User: The target is a bacterial TfoX domain-containing protein: MKTDLSLQPNIGKDTEAKLLEVGILNYAELQTVGTEQAFLRLQTLDPGACIHLLYGLEGAIEGIQSTKLSAEKKQQLREFHRMANK

The starting nanobody, numbered sequentially, is: QVQLVETGGGLVQPGGSLRLSCTASGFPIEYPAMNWVRQAPGKGLEWLSLIRGRGGTTSYADSVKGRFTISRDNAKNTLYLQMNSLQPDDTAVYFCARYVIIPGGGLLGFLGHWGQGTQVTVSS

Predicted structure:
């Protein structure tokens, strides 16, 4: 199946395959599901999923490299990551 | 249209075995993560097992590890659960589900299609 997921910033072929496994089939669906919910689905496949996956997903949704996320956004994602690992 | 149909349930004595089947239509079963879950009378959903897409890596809940085996036959578009050493505590409605269950989400954590279920009753 052809998909545009790995054409996006921060998303490689391995992450693309995992997104397909959890029912996120293209970029439009990733944008609809959102960063946190996508991360939770991926965490079910990989319980060790780290904060950098969250940065990568958010950057992809915003259309920018993860290194360009605002400090406020990164802080929000760090809080979410801490709560998701409790 | 996407459908999952579970079959193979029934009445079995303690220590017995059953093989459940889940026939998928509307999608190739080999690509998504596929799951078995169950719901005992008066209880919530309990995740049992997952088989990952393509590579087929499997995982199991501790309550069934060593007794249950998840598998799939891509040519028949069918998921299986082989259940051995059944005990009365295994009595439940068993469902197959496409995609994954988000931990701690209850019904909201079940993201995908699931069937109507098949009843397994383990009784003397």
């Amino acid at each position: 199946m052809k998909t545009d997921l790995s054409l996006q910033p921060n998303i490689g072929k391995d992450t693309e395959a995992k997104l397909l496994e959890v029912g996120i089939l293209n970029y439009a669906e990733l944008q609809t599901v959102g960063t946190e919910q996508a991360f939770l689905r991926l965490q079910t496949l990989d319980p060790g999923a780290c904060i950098h996956l969250l940065y990568g997903l958010e950057g992809a949704i915003e259309g920018i490299q993860s290194t360009k996320l605002s400090a406020e956004k990164k802080q929000q994602l760090r809080e979410f990551h801490r709560m998701a690992n409790k | 249209q996407v459908q999952l149909v579970e079959t193979g349930g029934g009445l079995v004595q303690p220590g017995g075995s059953l093989r459940l089947s889940c026939t998928a239509s509307g999608f190739p079963i080999e690509y998504p993560a596929m799951n078995w879950v169950r719901q005992a009378p008066g209880k919530g959903l309990e995740w049992l097992s997952l088989i990952r897409g393509r590579g087929g890596t499997t995982s199991y809940a501790d309550s069934v590890k060593g007794r249950f085996t998840i598998s799939r036959d891509n040519a028949k578009n069918t998921l299986y659960l082989q259940m051995n050493s059944l005990q009365p505590d295994d009595t439940a409605v068993y469902f197959c589900a496409r995609y994954v269950i988000i931990p701690g989400g209850g019904l909201l954590g079940f993201l995908g299609h699931w069937g109507q279920g098949t009843q397994v009753t383990v009784s003397s």

Expert: All structures and binding outcomes here are predictions, with no affinity measurements behind them.

User: With this nanobody as the template, what does Y99Q+I101H do?

Expert: In CDR3, Y99 rests on target E21, V22 and G23, while I101 has no stable contact. Predicted binding is much weaker. No reliable pose emerges, and neither substitution can be blamed alone.

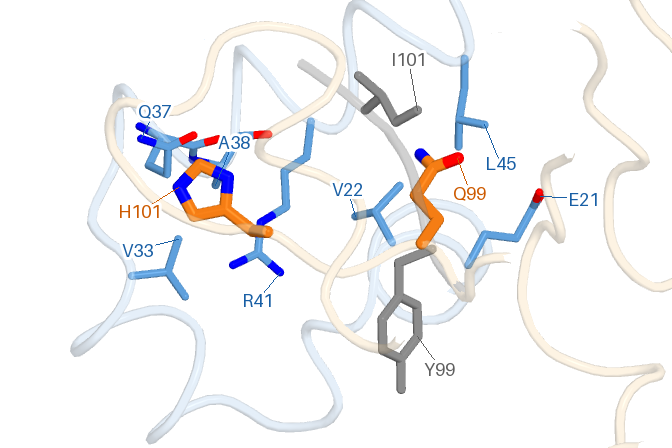
Y99Q+I101H is overlaid on the template pose near target E21, V22 and R41, with old side chains gray, new ones orange and target residues blue. Only one of the repeated predictions is pictured each time, with dashes for its possible hydrogen bonds; only those that persist from model to model count as bonds in the text.

User: What about G53Y in CDR2?

Expert: The G53 backbone hydrogen-bonds to target E21. Tyrosine is predicted to diminish binding. Its placement is uncertain, but a ring may crowd that bond.

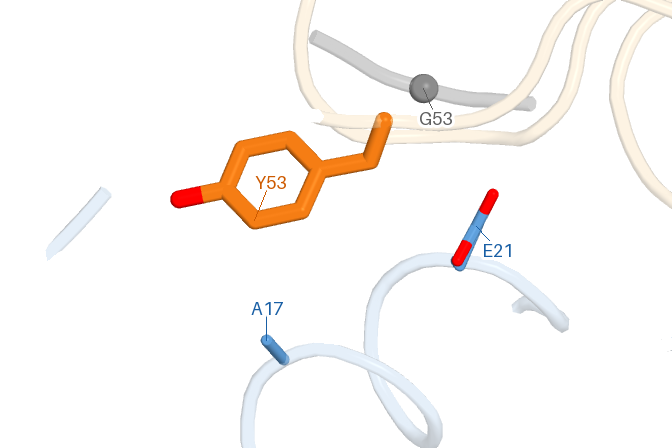
G53Y is shown with target A17 and E21.

User: And R52L+Y99M?

Expert: R52 forms a salt bridge with target E21 and touches target L45; Y99 covers target E21 to G23. The variant is predicted to bind far more weakly. Its contacts are unresolved, though losing the charge pair may contribute.

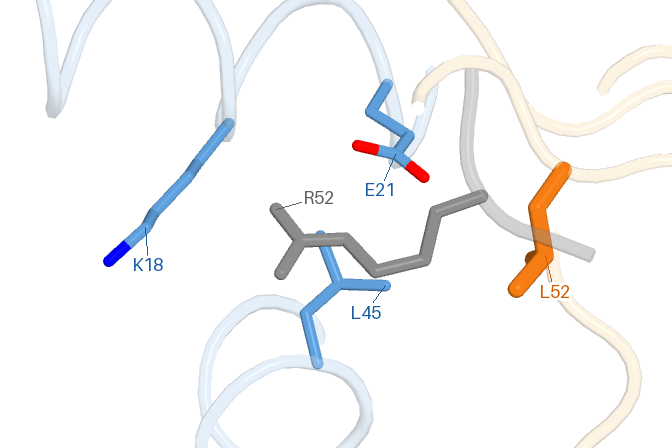
R52L appears beside target K18, E21 and L45.

User: How does A33S+G53K+F110L fare?

Expert: A33 in CDR1 and G53 both hydrogen-bond to target E21 through their backbones; F110 has no consistent partner. Predicted binding is sharply reduced. Without a dependable pose, crowding around target E21 is only a possibility.

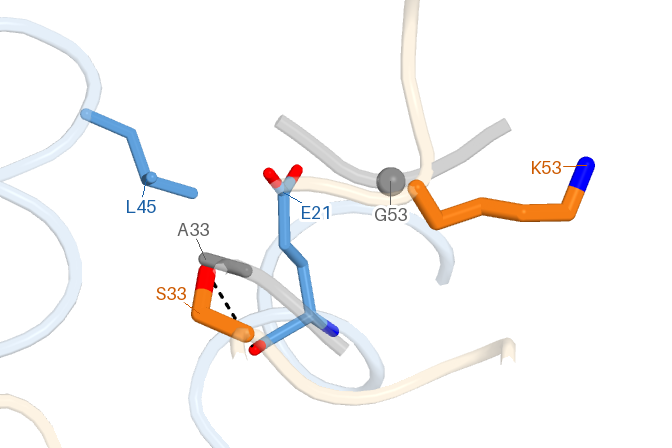
A33S+G53K is drawn with target E21 and L45.

User: What happens with A33E+I101T?

Expert: A33 pairs backbone to backbone with target E21, and I101 lacks a regular contact. Predicted binding is weaker. The geometry is unclear, but the new glutamate could repel target E21.

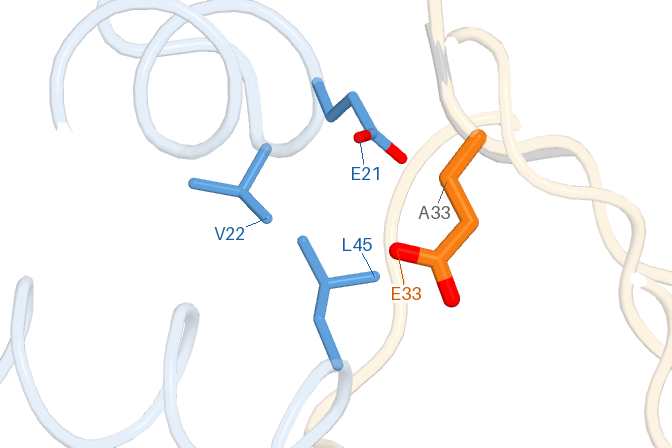
A33E is overlaid on the template pose near target E21, V22 and L45.

User: And Y99F+I101L?

Expert: Of these two, only Y99 steadily touches the target, at E21 to G23. The pair is predicted to diminish binding. Both substitutions are conservative, and no trustworthy contacts explain the loss.

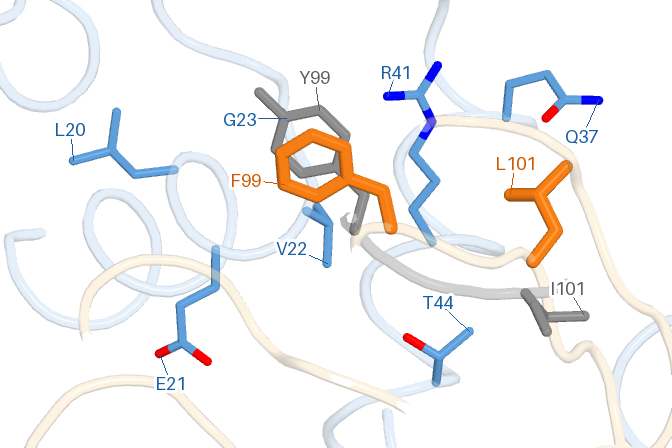
Y99F+I101L appears with target E21, V22, G23 and R41.

User: What about G53P+P103L+L111D?

Expert: G53 bonds to target E21, L111 lies against target R41, and P103 has no lasting contact. Predicted binding is reduced. No pose is convincing, though proline's missing backbone NH and restricted shape could disturb the bond.

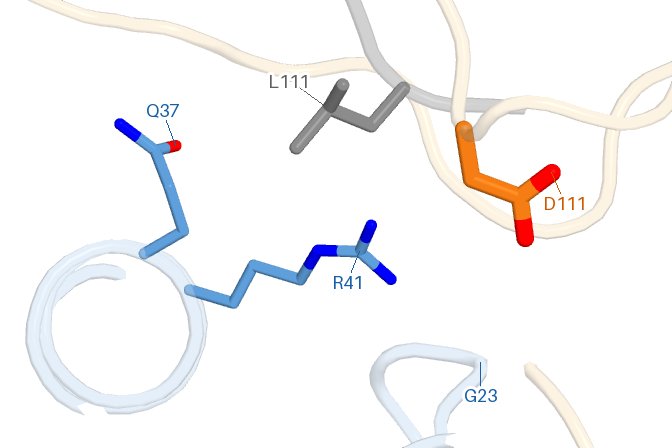
L111D is shown with target Q37 and R41.

User: What does Y99T do alone?

Expert: It replaces the ring lying on target E21 to G23. The variant is predicted to bind much more weakly. Its arrangement is uncertain; short, branched threonine probably cannot reproduce the ring's packing.

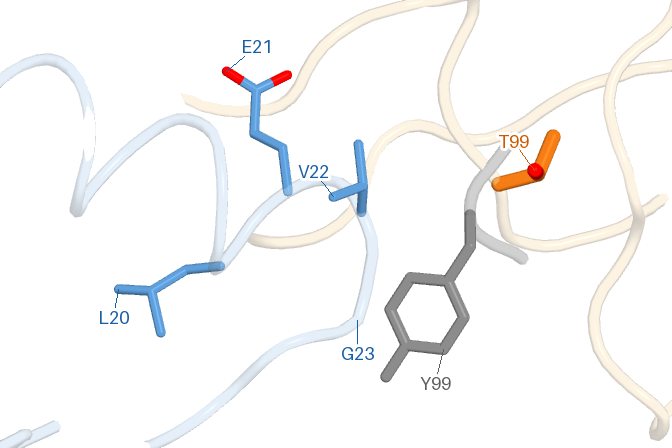
Y99T is overlaid on the template pose beside target L20 to G23.

User: And V100H?

Expert: V100 sits against target V22, T44 and L45. Histidine is predicted to diminish binding. It cannot be placed reliably, but may be too polar for this largely hydrophobic patch.

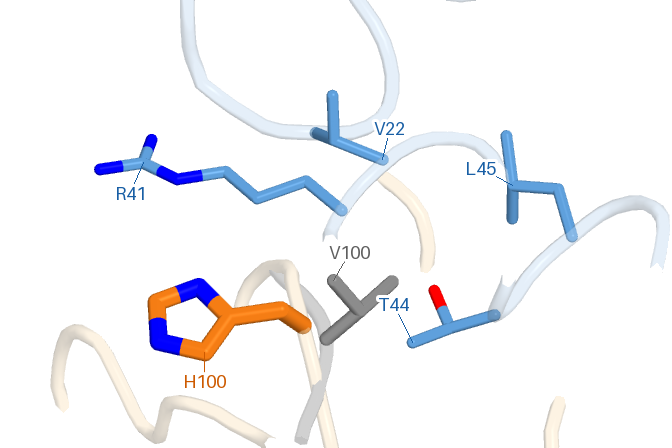
V100H is drawn with target V22, T44 and L45.

User: How about G53T+Y99L+P103S?

Expert: G53 and Y99 both meet target E21, with Y99 also covering target V22 and G23; P103 has no steady partner. Predicted binding is weaker. With no settled structure, the cause stays open.

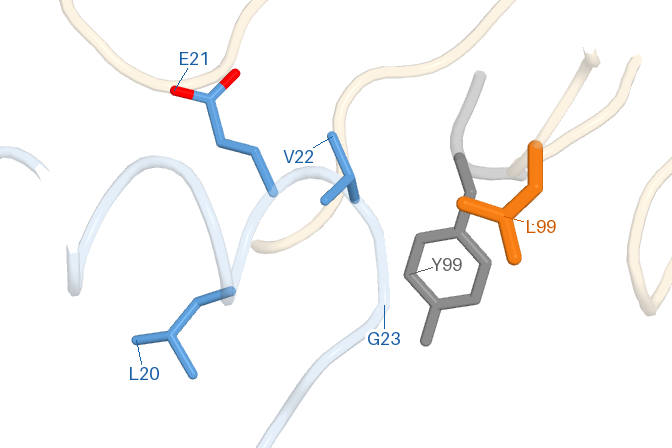
Y99L is overlaid on the template pose near target L20 to G23.

User: What does A33R do?

Expert: A33 makes the backbone bond with target E21. Predicted binding is greatly reduced. No clear pose results, but arginine's bulk may outweigh any attraction to the glutamate.

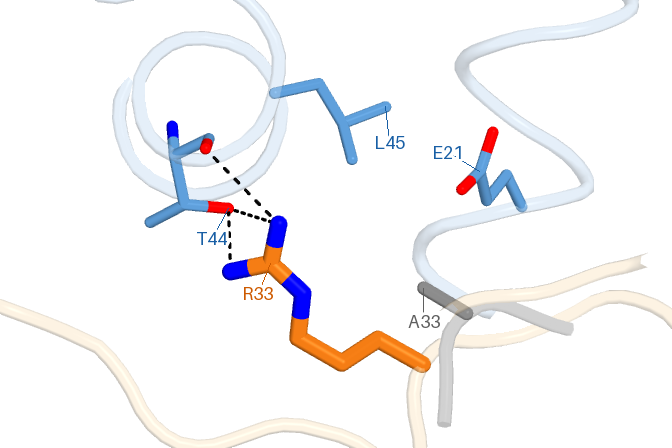
A33R appears with target E21, T44 and L45.

User: And Y31L in CDR1?

Expert: Y31 only grazes target E21. The variant is predicted to bind more weakly. Its pose is undetermined, and so slight an original contact does not explain the loss.

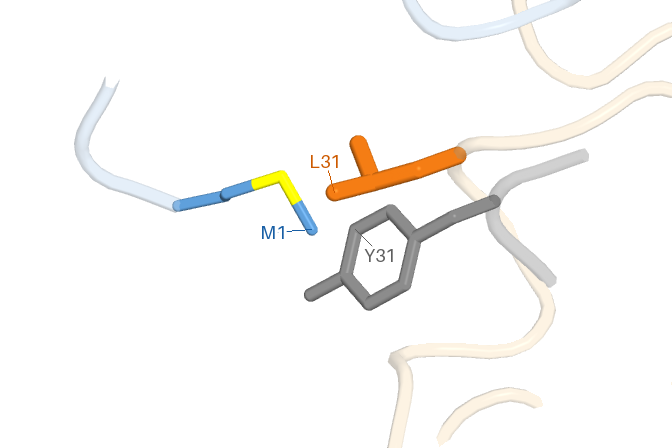
Y31L is shown beside target M1.

User: What about R52S+Y99G+I101T?

Expert: R52 contacts target E21 and L45, Y99 covers target E21 to G23, and I101 has no firm contact. Predicted binding is improved, making this the template. The new residues only brush the target, and the salt bridge is gone. The nanobody shifts, bringing its F27 and R98 onto target L25 and its P28 onto target M1, while V100 leaves target L45. Removing bulk may permit this seating, though no substitution is isolated.

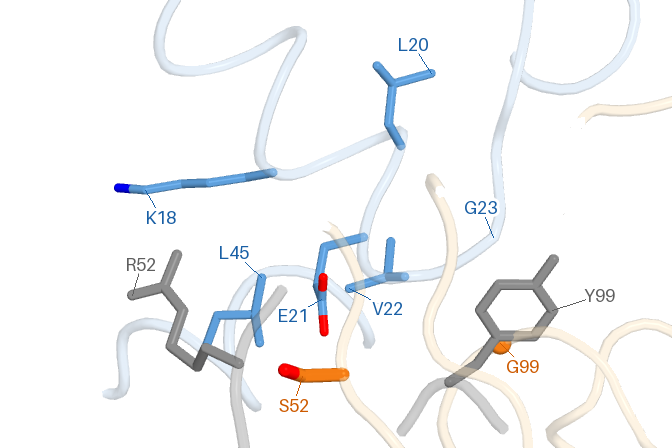
R52S+Y99G is drawn with target E21, V22, G23 and L45.

User: How does S52R+G99F+G109T compare with that template?

Expert: S52 lightly touches target E21, G99 skims target V22 and G23, and the G109 backbone hydrogen-bonds to target R41. Predicted binding is far weaker. The contacts are unknown, but side chains replacing the glycines could obstruct the shifted pose.

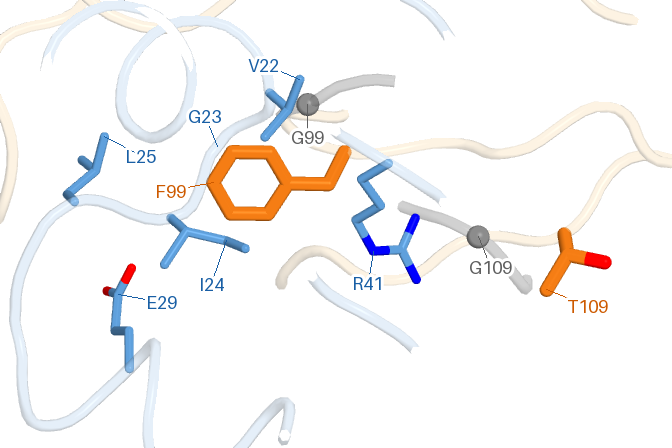
G99F+G109T is overlaid on the template pose near target V22, G23 and R41.

User: And S52R+V100L?

Expert: S52 grazes target E21, and V100 now rests on target V22 and R41. The pair is predicted to boost binding greatly and becomes the template. R52 regains the salt bridge with target E21, and L100 reaches target V22, T44 and L45. Binder F110 settles on target L40 and R41, replacing contacts from binder I102 and L111. Charge pairing and fuller hydrophobic packing plausibly both help.

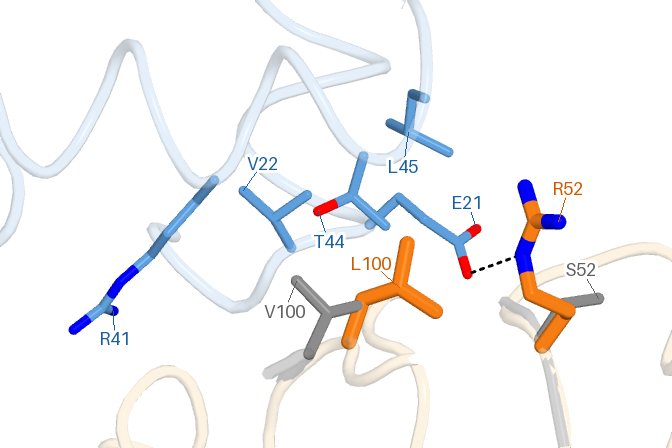
S52R+V100L appears with target E21, V22, T44 and L45.

User: What happens with F27L+R52Y+F110Y?

Expert: F27 touches target L25, R52 pairs with target E21, and F110 lies on target L40 and R41. The variant is predicted to bind much more weakly. No credible pose emerges; the lost charge pair is one possible cause among three substitutions.

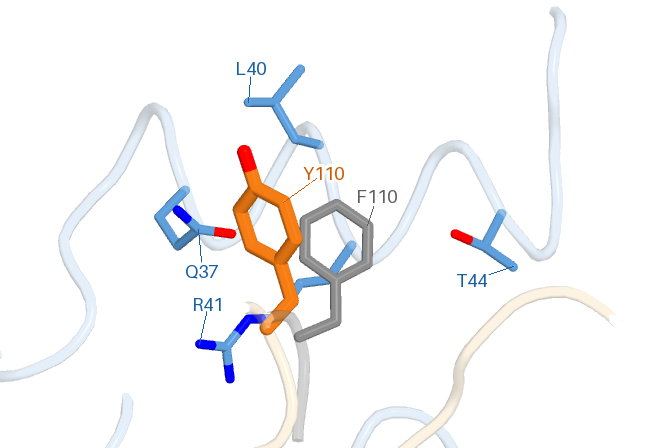
F110Y is overlaid on the template pose near target Q37, L40, R41 and T44.

User: What about L100Y?

Expert: L100 contacts target V22, T44 and L45. Predicted binding is stronger, so this becomes the template. Y100 keeps those partners, while binder L107 and F110 gain contact with target T44. The larger ring probably fills the patch better and helps seat CDR3.

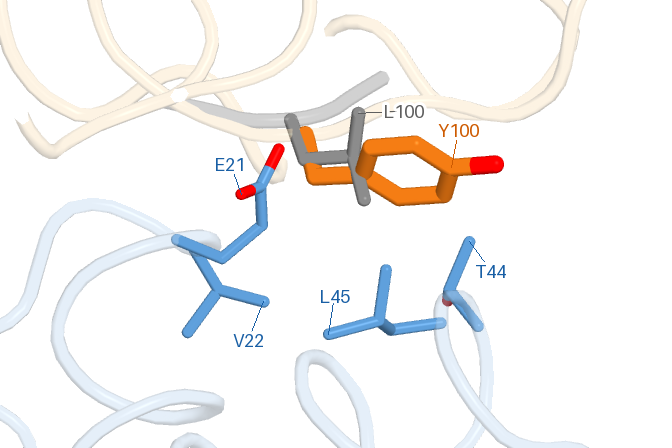
L100Y is shown with target V22, T44 and L45.

User: And G99S+Y100D?

Expert: G99 skims target E21 to G23, and Y100 covers target V22, T44 and L45. The pair is predicted to diminish binding severely. The structure is uncertain, but aspartate likely suits the hydrophobic patch poorly, and serine may add crowding.

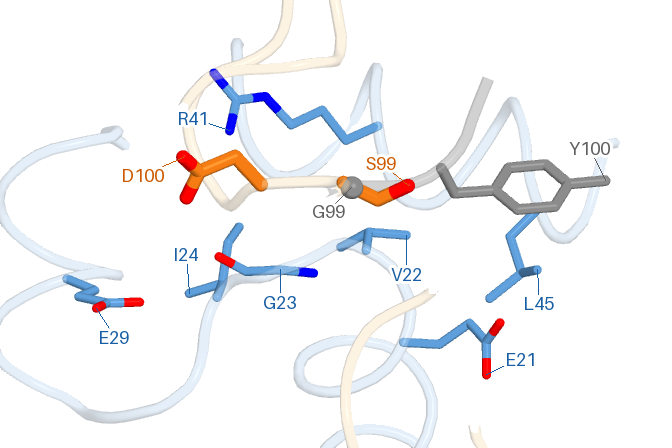
G99S+Y100D is overlaid on the template pose near target E21, V22, G23 and L45.

User: What does A33V do?

Expert: A33 still bonds to the backbone of target E21. Predicted binding is much weaker. Valine has no reliable placement, but its branching may prevent the close approach that bond needs.

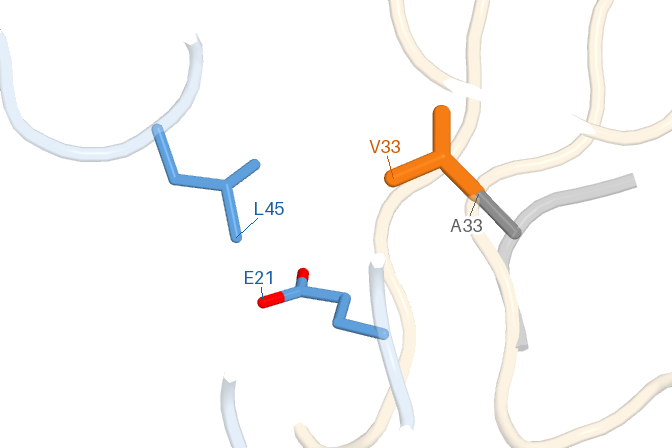
A33V is drawn with target E21 and L45.

User: Which design is best overall?

Expert: The nanobody carrying Y99G+V100Y+I101T, with R52 restored, is predicted to bind far more tightly than the start, and its interface is modelled with confidence: QVQLVETGGGLVQPGGSLRLSCTASGFPIEYPAMNWVRQAPGKGLEWLSLIRGRGGTTSYADSVKGRFTISRDNAKNTLYLQMNSLQPDDTAVYFCARGYTIPGGGLLGFLGHWGQGTQVTVSS

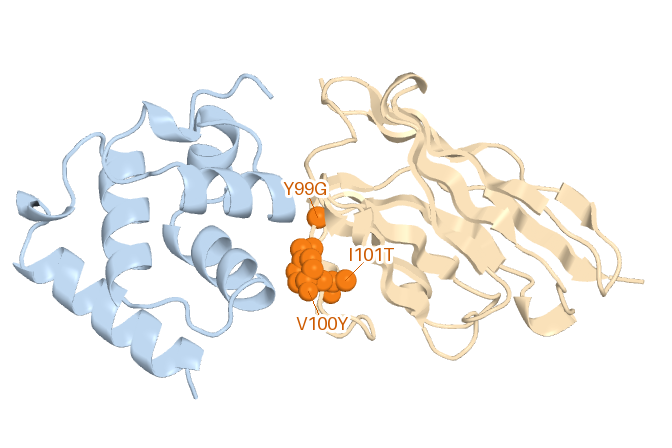
The final complex shows the target in pale blue and the binder in pale orange, with side chains that differ from the start as orange spheres.

User: What does this target want from a binder?

Expert: The predictions favor holding target E21 with a salt bridge from binder R52 and backbone hydrogen bonds from small residues, A33 and G53. Target V22, T44 and L45 suit a large hydrophobic or aromatic side chain at binder position 100, with tyrosine the best tried. Nearby, binder F110 spans target Q37, L40, R41 and T44.

Glycine at binder position 99 accompanies the favored pose, although it is never tested alone. In the final design, binder F27, P32 and R98 surround target L25, R98 also bonds to target G23 and E29, and binder P28 and Y31 cover target M1.

The predictions disfavor enlarging binder positions 33 or 53, putting leucine at 31, or putting histidine at 100. Aspartate at 100 and a side chain returned to 99 also look unfavorable, though that evidence comes only from combined substitutions.